The starting design was an 81-residue minibinder that laid two helices and their connecting loop against UPF0122 protein A6P36_03610, from unclassified Candidatus Arthromitus. All structures and binding outcomes here were computed, and none was measured experimentally.

Target sequence: MDKKDLENRNQIILLIDVYGELLTEKQKRILELYFFDDLSLVEISKINNSSRQSILYSINKSIDQLKIFEEKMKILEKDRELKTKKEILLKKLSECLDYDSNCELYNFIENM

Starting binder: MSEAEALYERIIRARDKLYLLVEAAERPTRQQIRSYWKRFRRIEAALAEFERLAPDDRAAIEEIREKLRHLKALLRYAERQ

Predicted complex (target, then binder):
């Protein structure tokens, strides 16, 4: 499995964790077997008493639904935006605290 | 391959994949952290099942426990970032 496939897989797992409760229990079960338990399509088809093609169709349909949920609700996008804003703020505070706190404290100590 | 052996391999693979993902993550988001912990809890549940299937394989059980302790420490470190 190359790097792009691993990144896609991990992104799908994140979508399942955030939006999986919006899927049917059957859809969620199949995704868990495939993505969390690493079962093959053949193994899942035996458990579900279904064809490999039916299982693959279910997986792809569920992934498409998860992507639509994110497109509409943007929980992950807003989460990333919040992280970026936090990083910028922490950097600015580090610069301000480092300058103002040390400057004021240094002068206070020296003038005691 | 026995059911226990198959489960052991799945546990190790899942733990190693999550460890590498968290180790490579740079200041993960809140949703990413929540997802990492959900995956960790699934691995803990799988260990409990392995202990039921192969209670006498103490070496394998302890190996998995140690790997999970290391992963848990990494997760706690990642949370503080």
């Amino acid at each position: 499995m190359d790097k792009k496939d691993l990144e896609n897989r991990n992104q799908i797992i994140l979508l399942i964790d955030v939006y999986g409760e919006l899927l049917t229990e059957k859809q969620k079960r199949i995704l868990e077997l495939y993505f969390f338990d690493d079962l093959s399509l053949v193994e899942i088809s035996k458990i579900n008493n279904s064809s490999r093609q039916s299982i693959l169709y279910s997986i792809n349909k569920s992934i498409d639904q998860l992507k639509i949920f994110e497109e509409k609700m943007k929980i992950l996008e807003k989460d990333r935006e919040l992280k970026t804003k936090k990083e910028i703020l922490l950097k600015k505070l580090s610069e301000c605290l480092d300058y103002d706190s040390n400057c004021e404290l240094y002068n206070f100590i020296e003038n005691m | 391959m026995s059911e226990a052996e198959a489960l052991y391999e799945r546990i190790i693979r899942a733990r190693d994949k999550l460890y590498l993902l968290v180790e490579a993550a740079e200041r993960p988001t809140r949703q990413q952290i929540r997802s990492y912990w959900k995956r960790f809890r699934r691995i803990e549940a799988a260990l409990a099942e392995f202990e039921r299937l192969a209670p006498d394989d103490r070496a394998a059980i302890e190996e998995i426990r140690e790997k999970l302790r290391h992963l848990k420490a990494l997760l706690r470190y990642a949370e503080r970032q």

On the binder's first helix, R13 and K17 formed salt bridges with target D38, and L21 rested on target N10. In the loop, R27 paired with target E87, while T29 sat against target D79, R80 and K83. The second helix ran from Q31, beside target I75, L76 and D79, past S35 and K38, both on target D17, to R42, at target F36 and D37.

## Design 1: R42I

Binder R42, which lay against target F36 and formed a salt bridge with target D37, was changed to isoleucine. The modelled interaction became much weaker, and the binder could no longer be placed with confidence. A short, branched hydrocarbon probably could not replace arginine's reach and charge, although there was no reliable pose in which to check this.

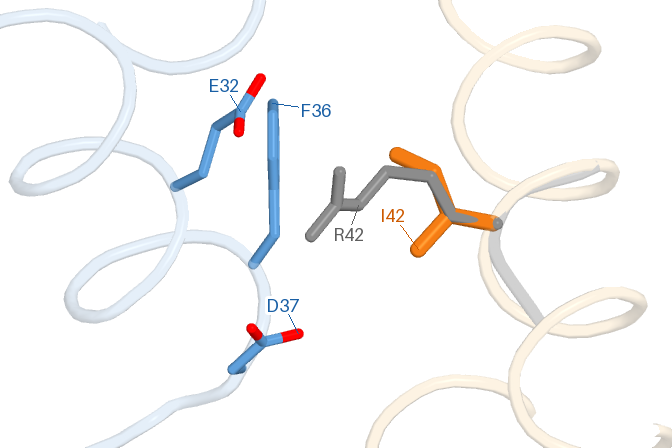
R42I, with the variant laid onto the earlier pose, showing the old side chain in gray, the new one in orange and target E32, F36 and D37 in blue. Here and below, any dashes link polar atoms that lie close in one sampled model; the text counts only contacts that most of the models share.

## Design 2: L21A

Alanine replaced binder L21, the first-helix residue resting on target N10. This weakened the modelled interaction. A21 made no consistent contact, and the binder shifted, its T29 losing hold of target D79 and R80. The leucine may have been a prop that kept the nearby loop seated.

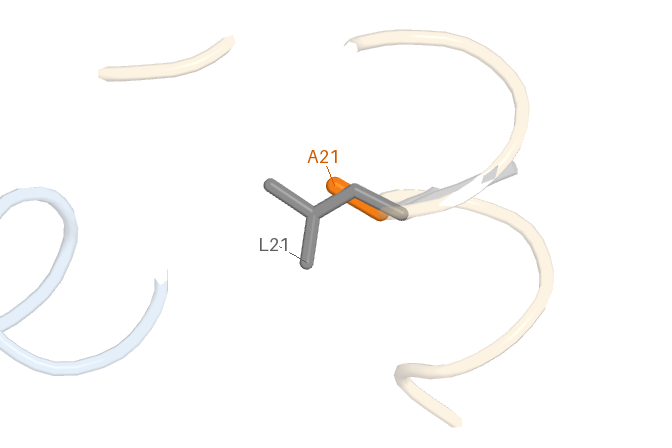
L21A, with the old binder laid onto the new pose and no target residue near enough to draw.

## Design 3: T29D

In the binder's loop, T29 hydrogen-bonded to target D79 and nestled against D79, R80 and K83. With aspartate there, the modelled interaction was far weaker. D29 touched only target K83, and binder Q31 lost its backbone hydrogen bond to target D79. The likely trouble was a carboxylate placed beside another carboxylate, where threonine had offered a hydroxyl donor.

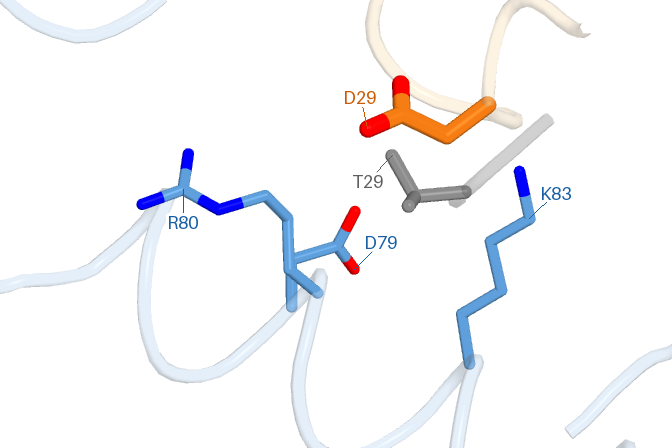
T29D beside target D79, R80 and K83.

## Design 4: Q31N/Q32Y

Two neighbours on the binder changed together: Q31, which touched target I75, L76 and D79, and Q32, which touched target L14. The pair gave a weaker modelled interaction than the start. N31 hydrogen-bonded to target D79 but left I75 and L76, while Y32 lay on target N10 and L14. Binder K38 also came away from target D17. Shortening residue 31 may have cost useful packing, but neither mutation was tested alone.

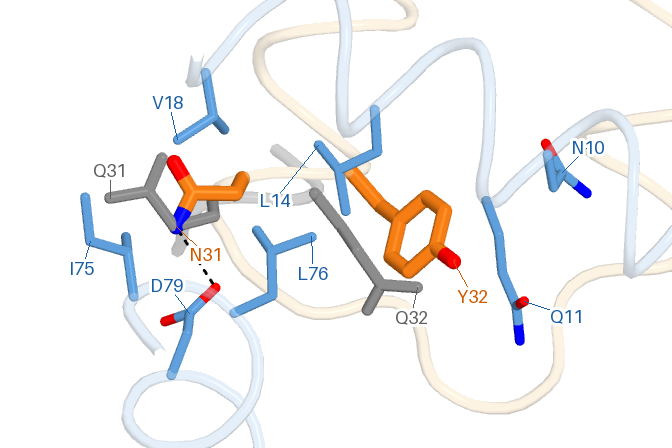
Q31N/Q32Y among target N10, L14, I75, L76 and D79.

## Design 5: R27S

Serine took the place of binder R27, which had leaned on target E87 and formed a salt bridge with it. The modelled interaction grew stronger, and this design became the running best. S27 hydrogen-bonded to target K83 and E87. A small neutral hydroxyl plausibly suited these mixed charges, engaging both without bringing a positive charge near the lysine.

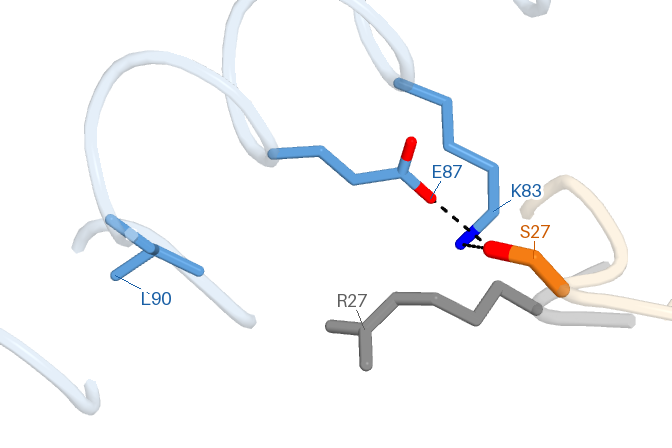
R27S with target K83, E87 and L90.

## Design 6: K17F

With R27S carried forward, binder K17 was changed to phenylalanine. The lysine had paired with target D38 while sitting close to the like charge of target R9. The result was a much weaker modelled interaction. F17 settled against target M1 and R9, but binder R13 lost its own bridge to target D38, and binder R10 left target D37. In this setting, the new packing apparently did not repay the disruption along the target's acidic patch.

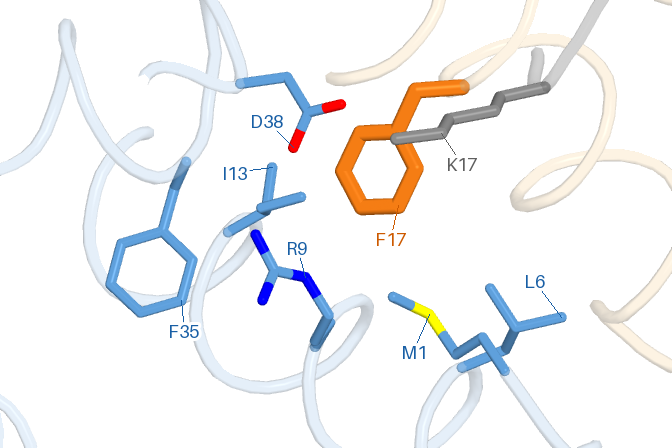
K17F among target M1, L6, R9, I13, F35 and D38.

## Design 7: R10W

Binder R10, lying against target D37, became tryptophan. Relative to the running best, the modelled interaction weakened. W10 kept that contact and added hydrogen bonding to the backbone of target F36 and D37, but the bridge from binder R13 to target D38 disappeared. Positive charge near this acidic stretch was probably worth more than the added bonding.

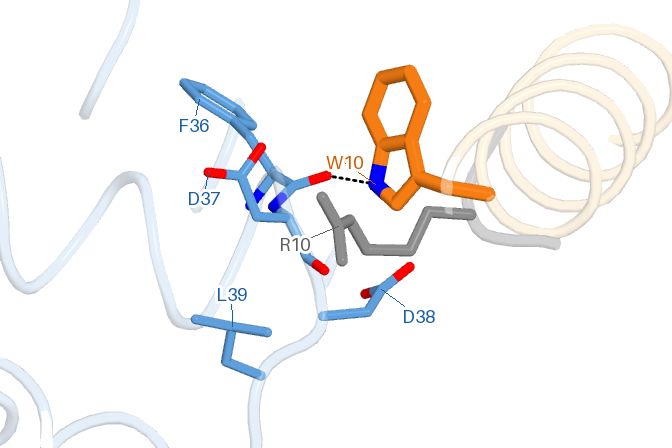
R10W next to target F36, D37, D38 and L39.

## Design 8: S35H

Histidine was substituted for binder S35, which sat against target D17 and hydrogen-bonded to it. The modelled interaction weakened sharply. H35 contacted target I13 and F36 instead, and the effects spread as far as binder T29, which lost its hydrogen bond to target D79. The ring was probably too bulky for a spot where the helix ran close to the target.

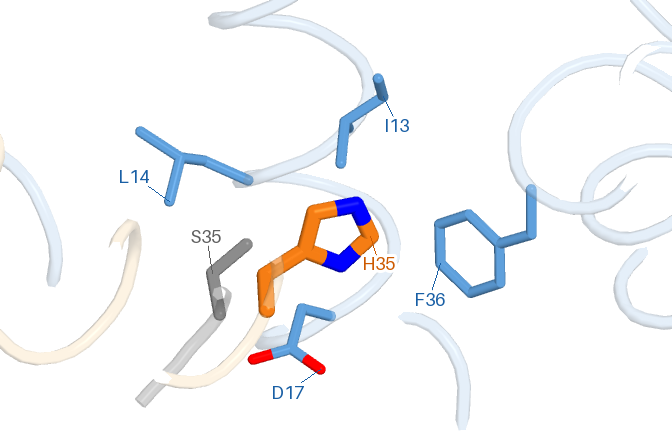
S35H with target I13, L14, D17 and F36.

## Design 9: R42H

In the running best, binder R42 rested on target F36. Changing it to histidine made the modelled interaction weaker, even though H42 stayed on F36 and hydrogen-bonded to target D37. The contacts alone did not explain this; losing a positive charge among the target's acids was one possible cause.

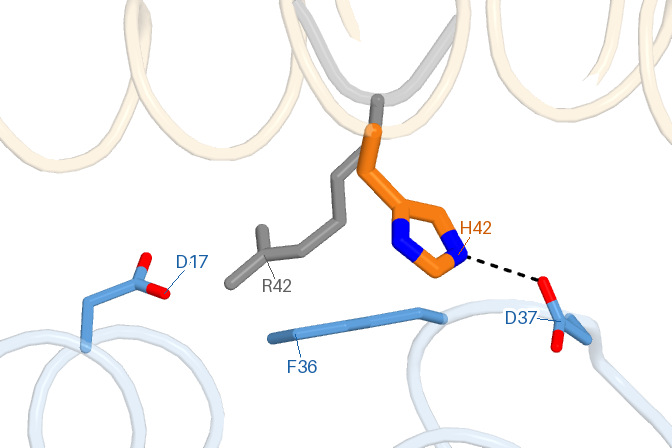
R42H near target D17, F36 and D37.

## Design 10: Q32E

Binder Q32, in contact with target L14, was exchanged for the similarly shaped glutamate. A stronger modelled interaction followed, making R27S/Q32E the running best. E32 remained on L14 and gained a salt bridge with target R80, to which binder S27 now also made a backbone hydrogen bond. The benefit most likely came from adding a complementary charge while preserving the fit.

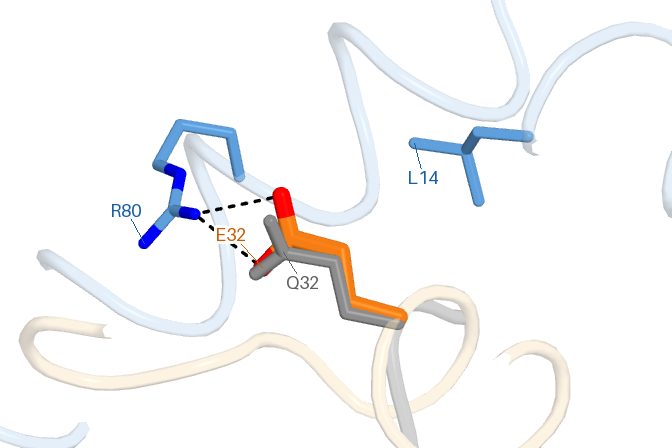
Q32E with target L14 and R80.

## Design 11: R42F

Phenylalanine replaced binder R42, which by now bridged to target D17 as well as touching target F36. The modelled interaction came out far weaker. F42 still met F36, but the salt bridge was gone, as was the hydrogen bond from binder K38 to the backbone of target D17. Together with isoleucine and histidine, this suggested that packing was insufficient here: the polar replacement cost less than the nonpolar ones, and none matched arginine.

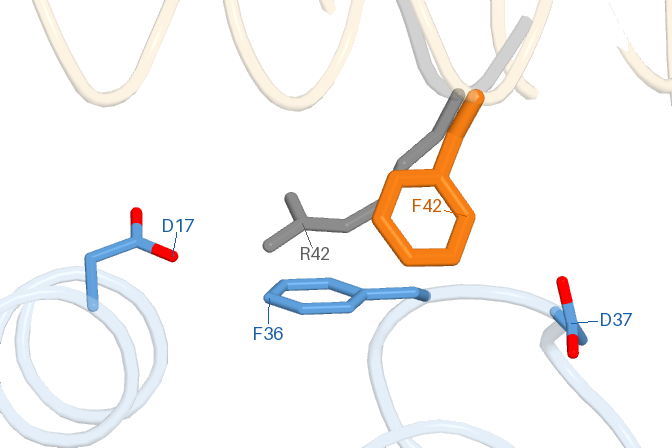
R42F beside target D17, F36 and D37.

## Design 12: K38R

Binder K38 lay along target D17 and hydrogen-bonded to its backbone. Arginine in its place left the modelled interaction essentially unchanged, so the lysine stayed. R38 preserved those contacts and added a salt bridge with D17. Perhaps that acid, already paired with binder R42, had little more to offer.

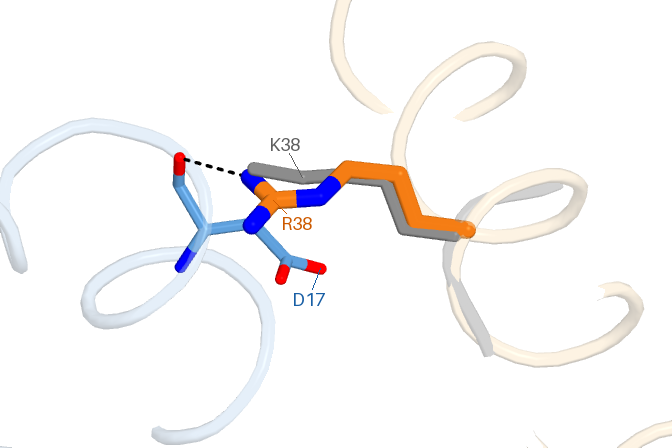
K38R against target D17.

## Design 13: E26R

This mutation reversed the charge of binder E26, a loop residue that only grazed target R80. The strength of the modelled interaction hardly moved, and the mutation was not kept. R26 was just as marginal, so the position was probably too peripheral for its charge to matter.

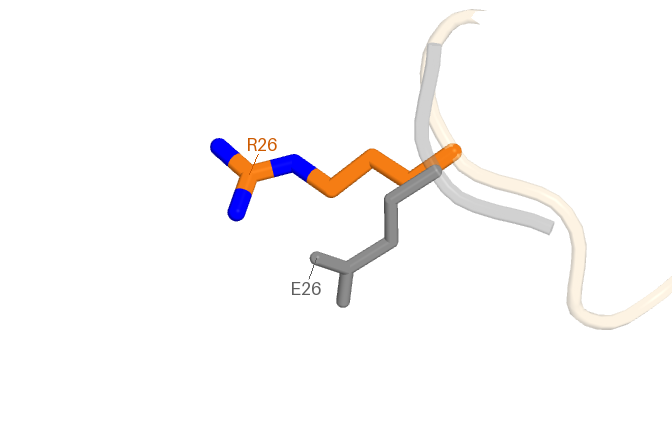
E26R, with no target residue close enough to be shown.

## Design 14: R10Y

Tyrosine was tried at binder R10, which still rested on target D37. This design had a weaker modelled interaction than the running best. Y10 touched target D37 and D38 and hydrogen-bonded to the backbone of target F36, while binder S35 and K38 lost packing against target D17. As with tryptophan, an aromatic hydrogen-bond donor seemed a poor exchange for a positive charge.

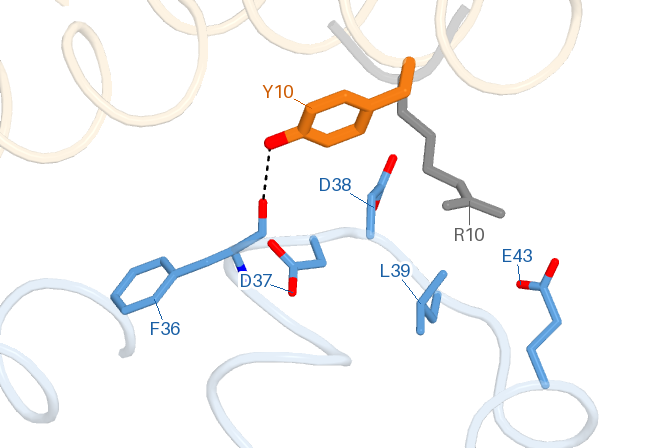
R10Y among target F36, D37, D38, L39 and E43.

## Design 15: Q31V/S35A

Valine replaced binder Q31, then in contact with target V18, I75, L76 and D79, and alanine replaced binder S35, a hydrogen-bond partner of target D17. Together they weakened the modelled interaction. V31 touched only D79, without the former backbone hydrogen bond, and A35 stayed on D17 with no hydroxyl to offer. Lost reach or lost hydrogen bonding could have been responsible, and the two mutations' shares could not be separated.

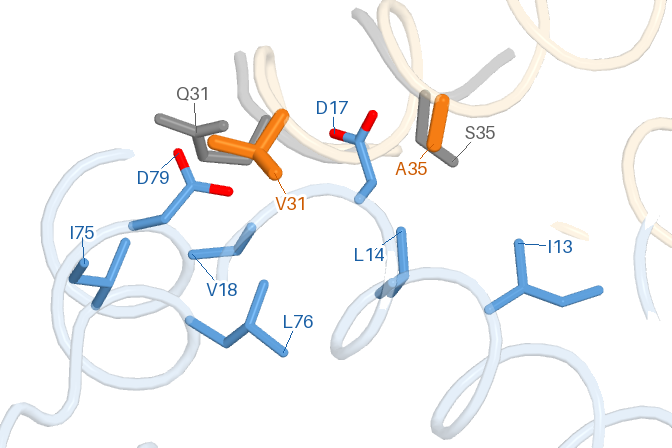
Q31V/S35A with target D17, V18, I75, L76 and D79.

## Design 16: K17F/Q31L

Binder K17, paired with target D38 and close to target R9, became phenylalanine, while binder Q31, against target V18, I75, L76 and D79, became leucine. The modelled interaction strengthened, and both mutations joined R27S/Q32E in the running best.

F17 lay among target M1, L6, R9 and I13, and binder L20 and L21 closed onto target L6. L31 retained target L76 and D79, including the backbone hydrogen bond, although binder K38 left target D17. The broader hydrophobic contact along the first helix plausibly outweighed that loss. Yet K17F had greatly weakened the modelled interaction in design 6, which lacked both Q31L and Q32E, so the gain could not be assigned to a single mutation.

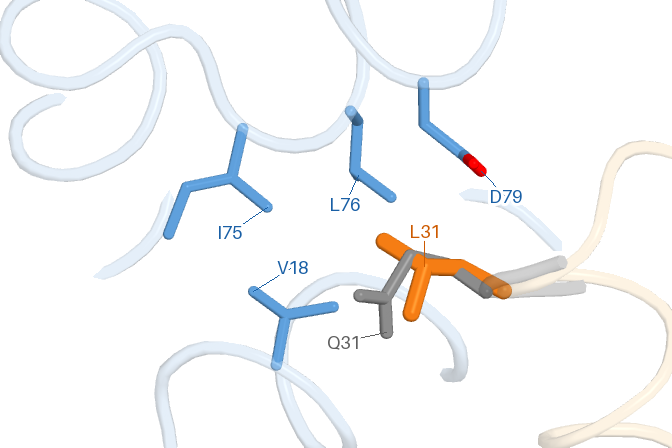
Q31L beside target V18, I75, L76 and D79.

## Design 17: L20A/L31E

Binder L20, on target L6, was trimmed to alanine, and binder L31, on target L76 and D79, became glutamate. The modelled interaction stayed about level, and the running best kept its leucines. A20 still reached L6, E31 made the same contacts as leucine, and binder K38 returned to target D17. Unless opposing effects cancelled, both positions had some latitude, with length perhaps mattering more than polarity at 31.

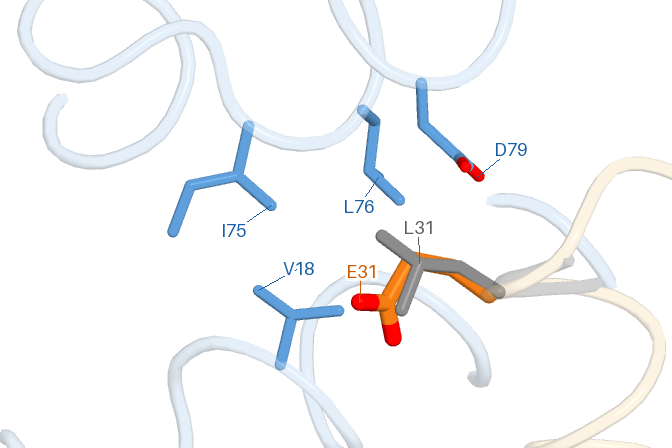
L31E near target V18, I75, L76 and D79.

## Design 18: L20M

Methionine replaced binder L20 at its contact with target L6. There was no appreciable change in the modelled interaction, and leucine was retained. M20 touched the same residue, suggesting that either nonpolar side chain could serve.

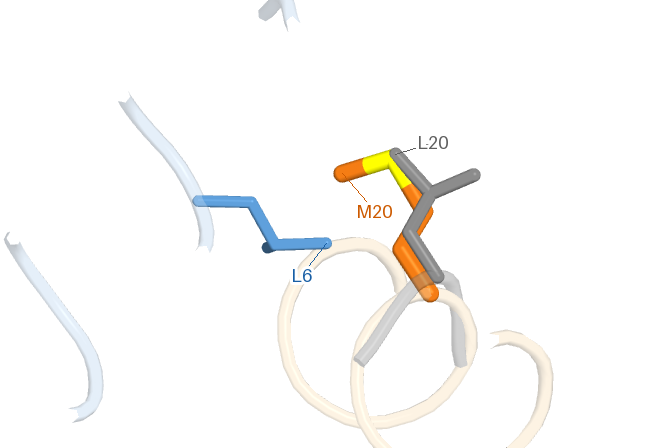
L20M against target L6.

## The final design and the target's preferences

The best overall was design 16, carrying K17F/R27S/Q31L/Q32E. Its interface was confidently predicted, and its modelled interaction was much stronger than that of the start.

Final binder: MSEAEALYERIIRARDFLYLLVEAAESPTRLEIRSYWKRFRRIEAALAEFERLAPDDRAAIEEIREKLRHLKALLRYAERQ

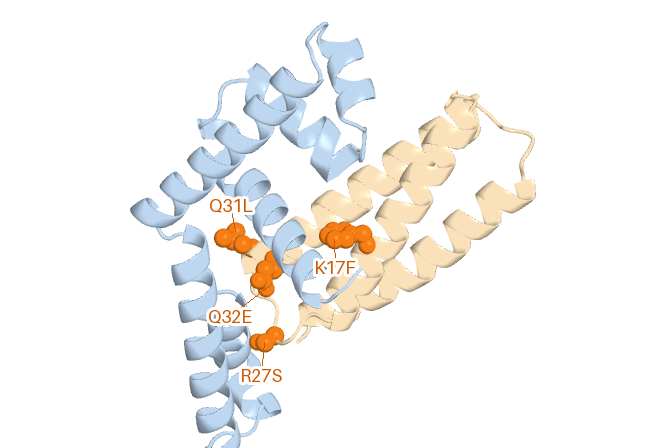
The whole final complex, with the target in pale blue, the binder in pale orange and the side chains that differ from the start as orange spheres.

The predictions favored positive charge facing the target's acids. In the final complex, binder R10, R13, R39 and R42 paired with target E43, D38, D17 and D37, respectively. Of these arginines, only R10 and R42 were mutated, and every replacement weakened the modelled interaction. Farther along the first helix, binder F17, L20 and L21 formed a hydrophobic cluster around target L6. Position 20 appeared tolerant, whereas phenylalanine at 17 was favored only in the design that also had L31 and E32.

Facing the target helix from D79 to E87, the predictions favored small hydroxyl-bearing residues at binder positions 27 and 29, and a glutamate at 32 to meet target R80. Binder position 31 seemed to need enough length to reach target L76, as glutamine, leucine and glutamate did, and position 35 was best left as a small hydrogen-bond donor to target D17. The binder changes to avoid, by these predictions, were an acid at 29, a bulky ring at 35, trimming L21, and trading the arginines at 10 or 42 for neutral side chains, even ones that made new hydrogen bonds.